# Reading a nanobody interface on a tail protein

The starting design is a 126-residue nanobody that sits against its target, a tail protein, using all three binding loops: CDR1, CDR2 and CDR3.

Target sequence: MSKTSEPIALSAPIKRGDTEITEIVLRKPASGELRGLKLTDLLNGDVSATIRLVPRISQPSLTEQEVAAMDPADLYDCADEIAGFLSWKRVKALESQEA

Starting design: EVQLVESGGGLVQPGGSLRLSCAASGRTFSIKVMAWYRQAPGKGRELVAGIKRNGDTKYADSVKGRFTISRDNAKNTLYLQMNSLRPEDTAVYYCAAGISYRYAINPDDEDAYDYWGQGTLVTVSS

A model of the two together, with the target as the first chain:
Amino acid sequence: MSKTSEPIALSAPIKRGDTEITEIVLRKPASGELRGLKLTDLLNGDVSATIRLVPRISQPSLTEQEVAAMDPADLYDCADEIAGFLSWKRVKALESQEA
Amino acid sequence: EVQLVESGGGLVQPGGSLRLSCAASGRTFSIKVMAWYRQAPGKGRELVAGIKRNGDTKYADSVKGRFTISRDNAKNTLYLQMNSLRPEDTAVYYCAAGISYRYAINPDDEDAYDYWGQGTLVTVSS
């Protein structure tokens, strides 16, 4: 089970003083890290939800202000990786316990 | 751009087995999801099985326990092992690939897949 995304190369680097962040990796969020967010919003690529989640799971850690200032194409790539973590999450053992 | 070519179809008796292959070429590192679909004569195309780059799989209820989807990343090849074949498995089988997880949230949504192969016919008959 993957713990991180493939590297996301930023089309618009994030500047931090003398350095730039040119790529990030997203970690698979724990359920508690999704607190305050709706799963359907994250699966649908909601901008506000993505901006709130990425700071919790990015490597290097980004601030919410930095994520809110990202190029929209880079934010889209983040949202897509988040959907990849959250989709298809049914476990056969849990399904067999239903009804 | 990605090209997909299926092979391995043929005529098999009920209870038999076949292994389908799908060779992917081109910008294969952009592929995030792959799937097998099938279309029986006179019917719509339906999901058989899907697989994400991270290895997560999903199967149609009608094939669970009989079919296994897998991939070989080194060869850029997707496989479908089909066991215990039944006449109702008769169909053209298509390989599909998508470059976005967001469009493949529901793996049986055909619009989620950006590339499609030409299909390989599987006939299960006495």

Every structure and binding outcome here is a computer prediction, not a measurement. Residues are numbered sequentially along each chain, without an antibody scheme.

CDR3 lies along the target helix carrying Asp80, Glu81, Ala83 and Gly84, and Lys32 of CDR1 forms salt bridges with those two acids. CDR2 meets the adjoining target loop at Ser87 and Trp88. Each mutant is made from the best design so far, called the working design, and compared with it.

## The helix face and the Trp88 loop

Would the binder bind better or worse after Tyr101→Val in CDR3?

Result: Far worse, by prediction. The tyrosine lies against target Asp80, Glu81, Ala83 and Gly84, and its backbone hydrogen-bonds to Asp80. Valine is probably too short to cover that surface, though the mutant has no reliable pose to confirm this.

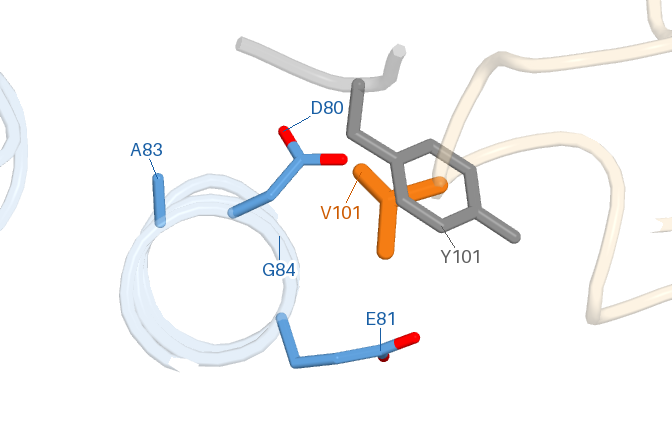
Tyr101→Val, with the old side chain in gray, the new one in orange, and target Asp80, Glu81, Ala83 and Gly84 in blue. Throughout, dashed lines are the polar contacts of just the one model drawn; some don't hold up in repeat predictions, and the text doesn't count them.

Would Lys52→Tyr in CDR2 make the binder better?

Result: Probably not; predicted binding is much worse. The lysine hydrogen-bonds to target Ser87 and the backbone of Gly84 and Ser87, and rests against Trp88. A rigid ring presumably cannot replace its flexible, charged tip, and the mutant finds no convincing placement.

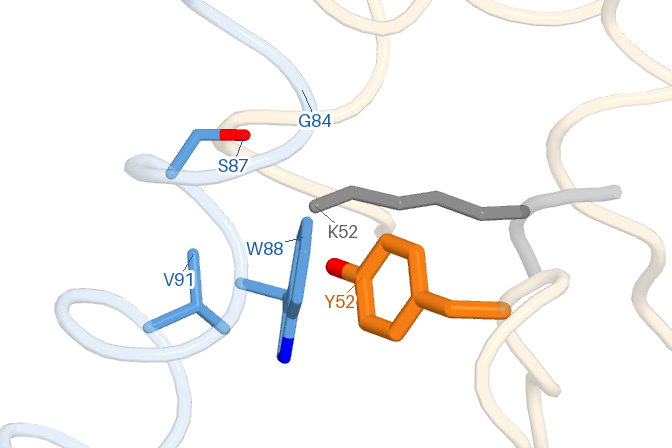
Lys52→Tyr beside target Gly84, Ser87, Trp88 and Val91.

Is binding stronger or weaker with Lys52→Val, Arg53→His and Asp56→Glu together in CDR2?

Result: Much weaker, as modelled, with no dependable pose. Binder Arg53 had touched target Glu6, while Asp56 only grazed the Trp88 loop. Valine cannot make the lysine's hydrogen bonds, a plausible cause, but the three edits cannot be separated.

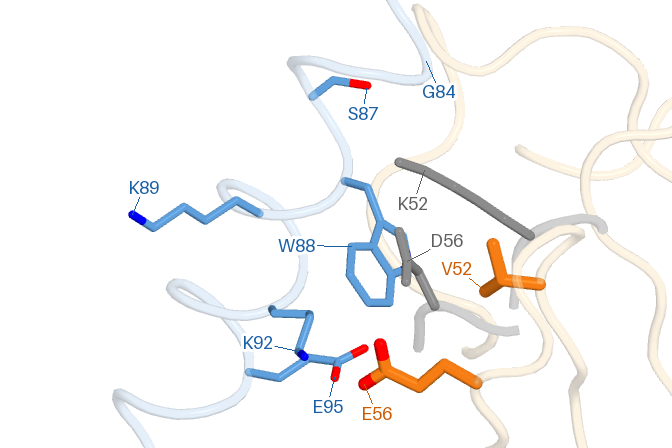
Asp56→Glu and Lys52→Val near target Gly84, Ser87, Trp88 and Lys89.

Would the binder fare better or worse after Lys58→Tyr in CDR2?

Result: Better, by prediction, and this becomes the working design. Both side chains lean on target Trp88, but an aromatic ring probably suits the flat indole better. Binder Val33 now reaches Trp88 too, while binder Arg102 loses touch with target Tyr76.

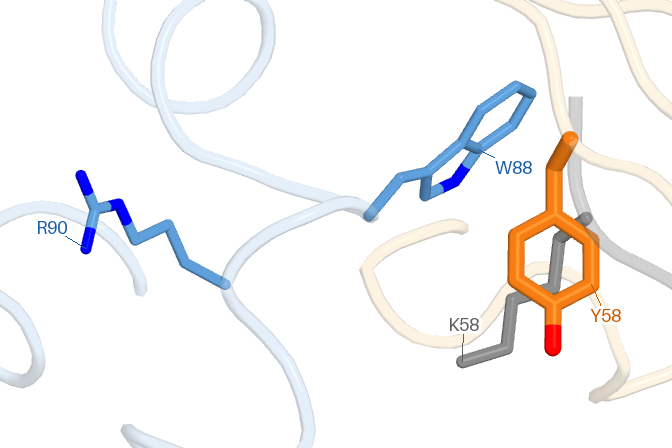
Lys58→Tyr with target Trp88 and Arg90.

## CDR3 and its neighbors

Would Arg102→Leu, Tyr103→Phe and Ala104→Leu in CDR3 improve the binder?

Result: Probably, yes; predicted binding improves, and all three edits carry forward. Leu102 gives up arginine's hydrogen bond to the target's Asn44 backbone and its contact with Gly45, but gains Tyr76 while keeping Ala79, Asp80 and Ala83. This largely nonpolar patch plausibly suits leucine.

Binder residue 103 still only brushes target Tyr76, residue 104 keeps its backbone hydrogen bond to Trp88, and Ser100 gains a hydrogen bond to Tyr76. This mutant alone cannot assign the credit.

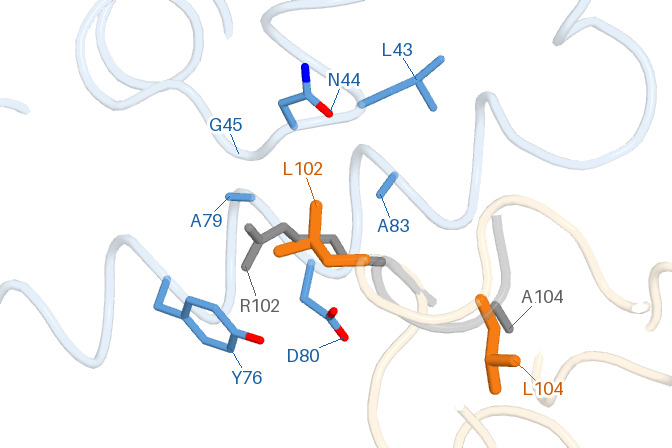
Arg102→Leu and Ala104→Leu with target Leu43, Asn44, Tyr76, Ala79, Asp80 and Ala83.

Pick the word for binding after Lys32→Tyr and Val33→Arg in CDR1, plus Leu102→Asn in CDR3: stronger or weaker?

Result: Far weaker, by prediction, and the pose is uncertain. The edits remove the charge that pairs with target Asp80 and Glu81, put a bulky cation by Trp88, and set a polar amide against Ala79 and Ala83. Any of these could be costly.

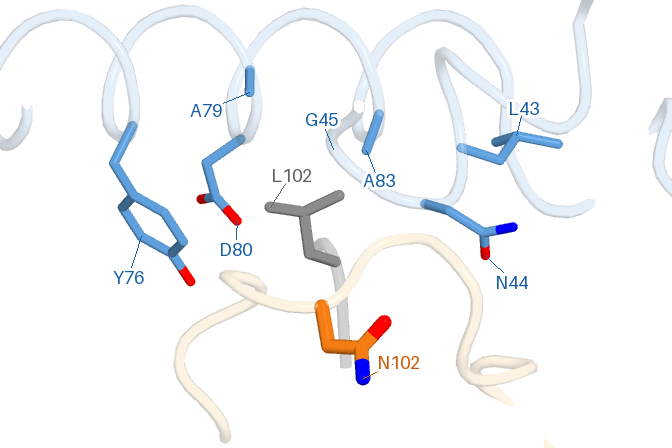
Leu102→Asn, laid onto the earlier design's pose, with target Tyr76, Ala79, Asp80 and Ala83.

Would binding be better or worse after Arg53→Lys in CDR2, with Ile105→Leu and Pro107→Ser in CDR3?

Result: Much worse, as computed. Lys53 adds a salt bridge to target Glu6, but Leu105 keeps only Leu43 and loses Ser87, and Ser107 drops proline's contact with Trp88. Binder Leu104 now leans on target Ser87 and Trp88 without its backbone hydrogen bond, and Ser100 loses its bond to Tyr76. The new salt bridge apparently cannot offset a disturbed CDR3.

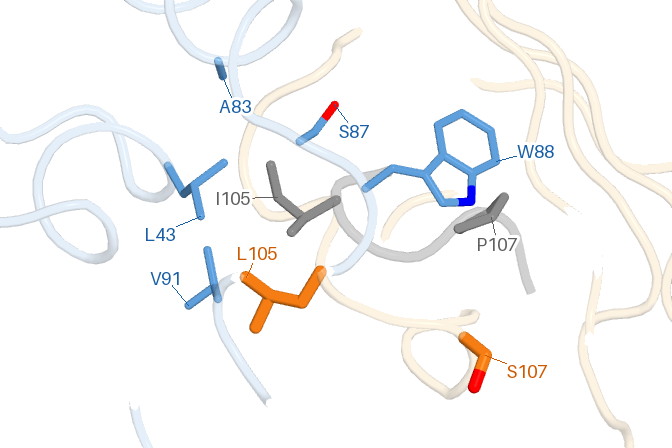
Ile105→Leu and Pro107→Ser with target Leu43, Ser87, Trp88 and Val91.

Would Asn54→Leu in CDR2, with Ser100→Lys and Leu104→Val in CDR3, make the binder better?

Result: Probably not; the prediction is far worse, with no trustworthy pose. Binder Ser100 had hydrogen-bonded to target Tyr76 and Asp80, where a long lysine may not fit. Asn54 had only skimmed target Lys3 and Gly84, and Leu104 had held Trp88 through its backbone. No single edit can be blamed.

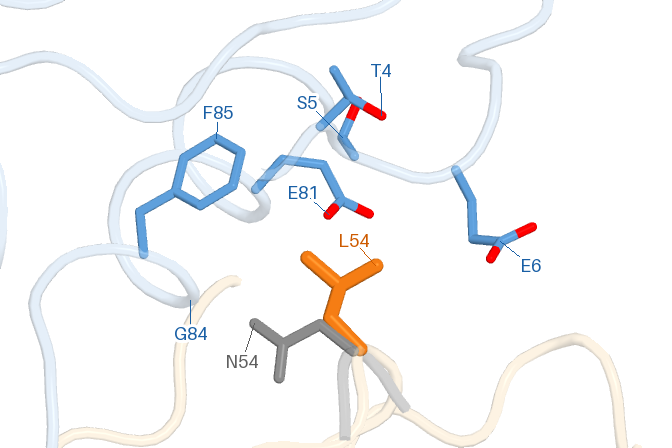
Asn54→Leu, laid onto the earlier design's pose, near target Glu6, Glu81, Gly84 and Phe85.

Stronger or weaker: which describes binding after Ile99→Val in CDR3?

Result: Much weaker, by prediction. Either residue hardly reaches target Asp80, and the only contact lost is between binder Ile105 and target Ser87. The contacts do not explain so large a drop; isoleucine may support the loop's shape.

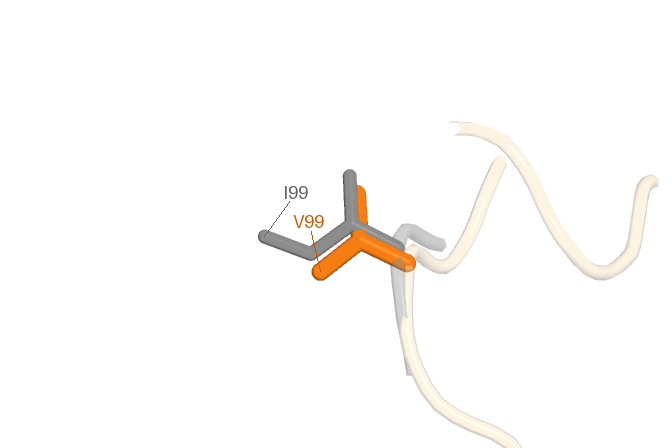
Ile99→Val, with no target residue close enough to draw.

## CDR2 side chains

Would the binder bind better or worse after Asp56→Ser?

Result: Far worse, as modelled. In the working design, Asp56 forms a salt bridge with target Lys3, whereas neutral serine merely grazes Trp88. Binder Leu104 gains target Trp88, but Leu102 loses Ala79 and Ile105 loses Ser87. The charge pair may help position the whole binder.

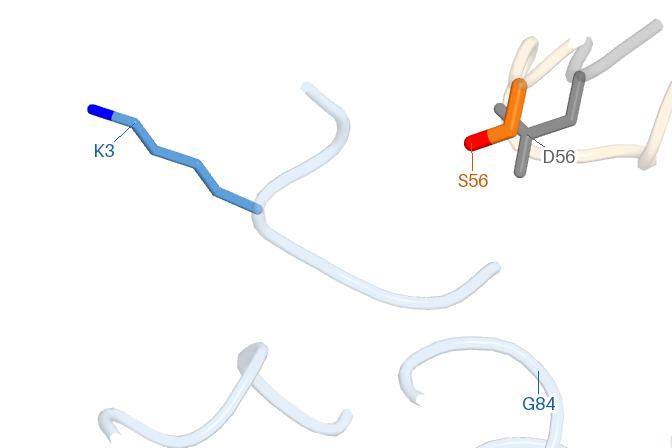
Asp56→Ser with target Lys3 and Gly84.

Would Lys52→Gly improve the binder?

Result: Probably not; predicted binding falls sharply. The hydrogen bonds to target Gly84 and Ser87 vanish, and CDR3 loses contacts with Ala79 and Ser87 and its backbone bond to Trp88, although binder Arg53 gains a salt bridge to Glu6. Since both tyrosine and glycine fare badly here, lysine's hydrogen bonding probably matters more than size alone.

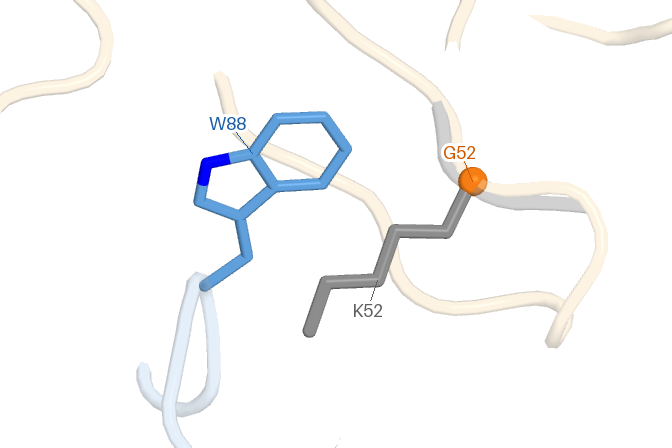
Lys52→Gly, with the old binder laid onto the new pose, beside target Trp88.

## CDR1 and the surface from Leu43 to Ala83

Is binding stronger or weaker after Ile105→Leu alone in CDR3?

Result: Weaker, by prediction. Leucine keeps target Leu43 but loses Ser87, suggesting that branching matters even between similarly oily side chains. The drop is smaller than when Arg53→Lys and Pro107→Ser accompany it, so one or both of those probably add harm.

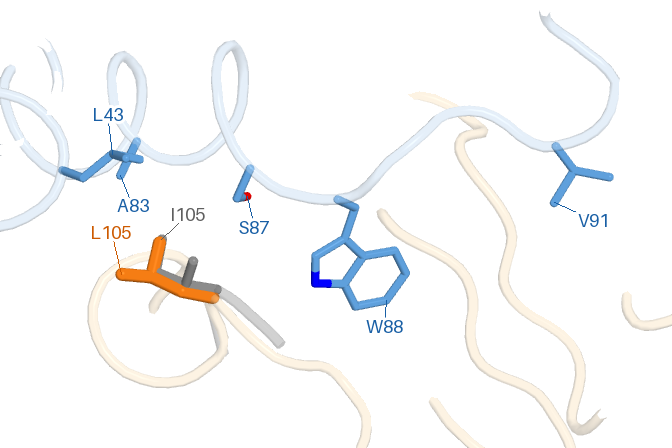
Ile105→Leu with target Leu43, Ala83, Ser87 and Trp88.

Would the binder do better or worse after Phe29→Ser in CDR1?

Result: Better, as computed, and the edit joins the working design. Neither residue keeps a steady hold on the target, so contacts do not explain the gain. An indirect effect on CDR1's shape is possible.

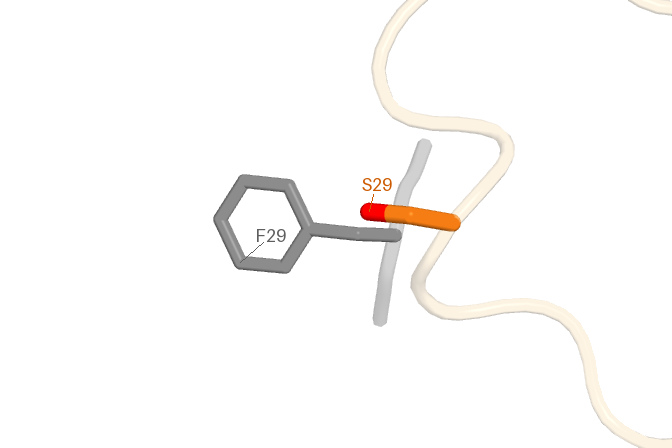
Phe29→Ser, with no target residue near enough to show.

Would Leu102→Phe in CDR3 make the binder better?

Result: Probably not; it is predicted to be much worse. The ring keeps leucine's contacts with target Gly45, Tyr76, Ala79, Asp80 and Ala83 and adds Leu43, but binder Ser100 loses its hydrogen bond to Tyr76. The extra bulk may disturb the neighboring fit even as it touches more of the target.

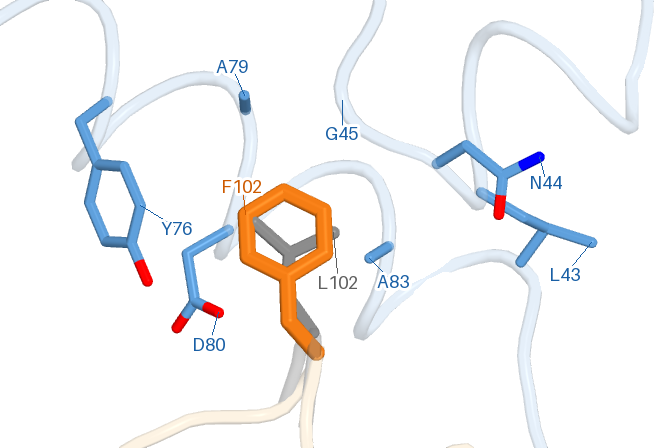
Leu102→Phe among target Leu43, Gly45, Tyr76, Ala79, Asp80 and Ala83.

Pick the word for binding after Leu102→Arg, which restores the starting residue: stronger or weaker?

Result: Far weaker, as modelled. Of leucine's target partners, arginine retains only Asp80. Binder Ser100 loses target Tyr76 and Ile105 loses Ser87, though Leu104 gains Trp88. This isolates position 102 and suggests that leucine contributes to the gain from the earlier triple edit.

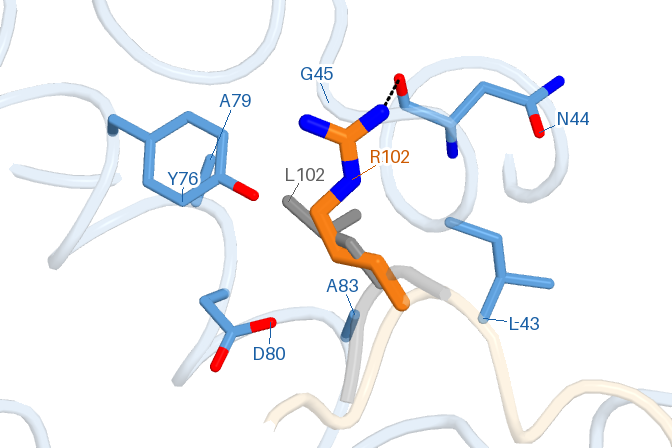
Leu102→Arg with target Gly45, Tyr76, Ala79, Asp80 and Ala83.

Would binding be better or worse after Ile105→Glu in CDR3?

Result: Much worse, by prediction. Glutamate still touches target Leu43 but misses Ser87, while binder Ser100 loses its bond to Tyr76 and Leu102 loses Gly45. A charge against nonpolar Leu43 probably explains why this costs more than leucine does.

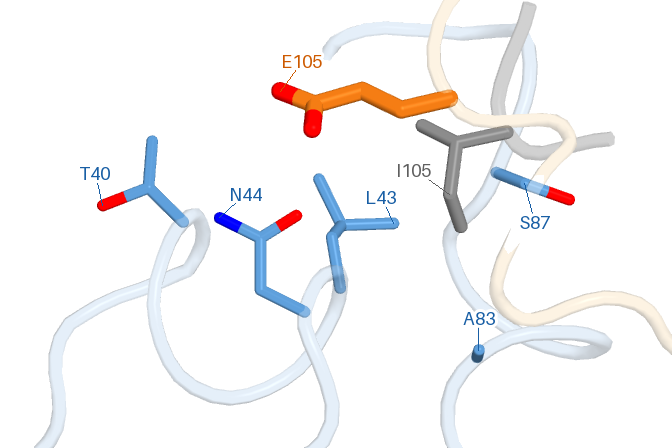
Ile105→Glu near target Thr40, Leu43, Asn44, Ala83 and Ser87.

## The whole interface

The best design overall carries Phe29→Ser, Lys58→Tyr, Arg102→Leu, Tyr103→Phe and Ala104→Leu. Its interface is modelled with confidence, and it is predicted to bind far better than the start.

Final design: EVQLVESGGGLVQPGGSLRLSCAASGRTSSIKVMAWYRQAPGKGRELVAGIKRNGDTYYADSVKGRFTISRDNAKNTLYLQMNSLRPEDTAVYYCAAGISYLFLINPDDEDAYDYWGQGTLVTVSS

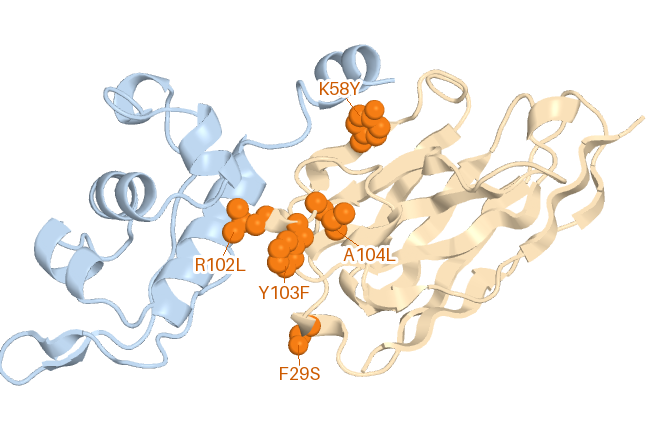
The whole final complex, with the target in pale blue, the binder in pale orange, and side chains that differ from the start as orange spheres.

Along the target's Asp80 helix, the predictions favor a binder with a broad tyrosine at 101 and a medium-sized nonpolar leucine at 102, joined by isoleucine at 105 against target Leu43 and Ser87. In CDR2 they favor a hydrogen-bonding lysine at 52, an aspartate at 56 for target Lys3, and a tyrosine at 58 on Trp88. They also prefer binder Ile99 and Ser29, for reasons the contacts leave open.

The binder's positive Lys32, small polar Ser100, and nonpolar Val33 and Pro107 look worth keeping, though each is edited only alongside others. The predictions argue against shrinking residue 99 or 101, replacing Lys52, removing the charge at 56, putting phenylalanine or arginine at 102, and changing the branching or charge at 105.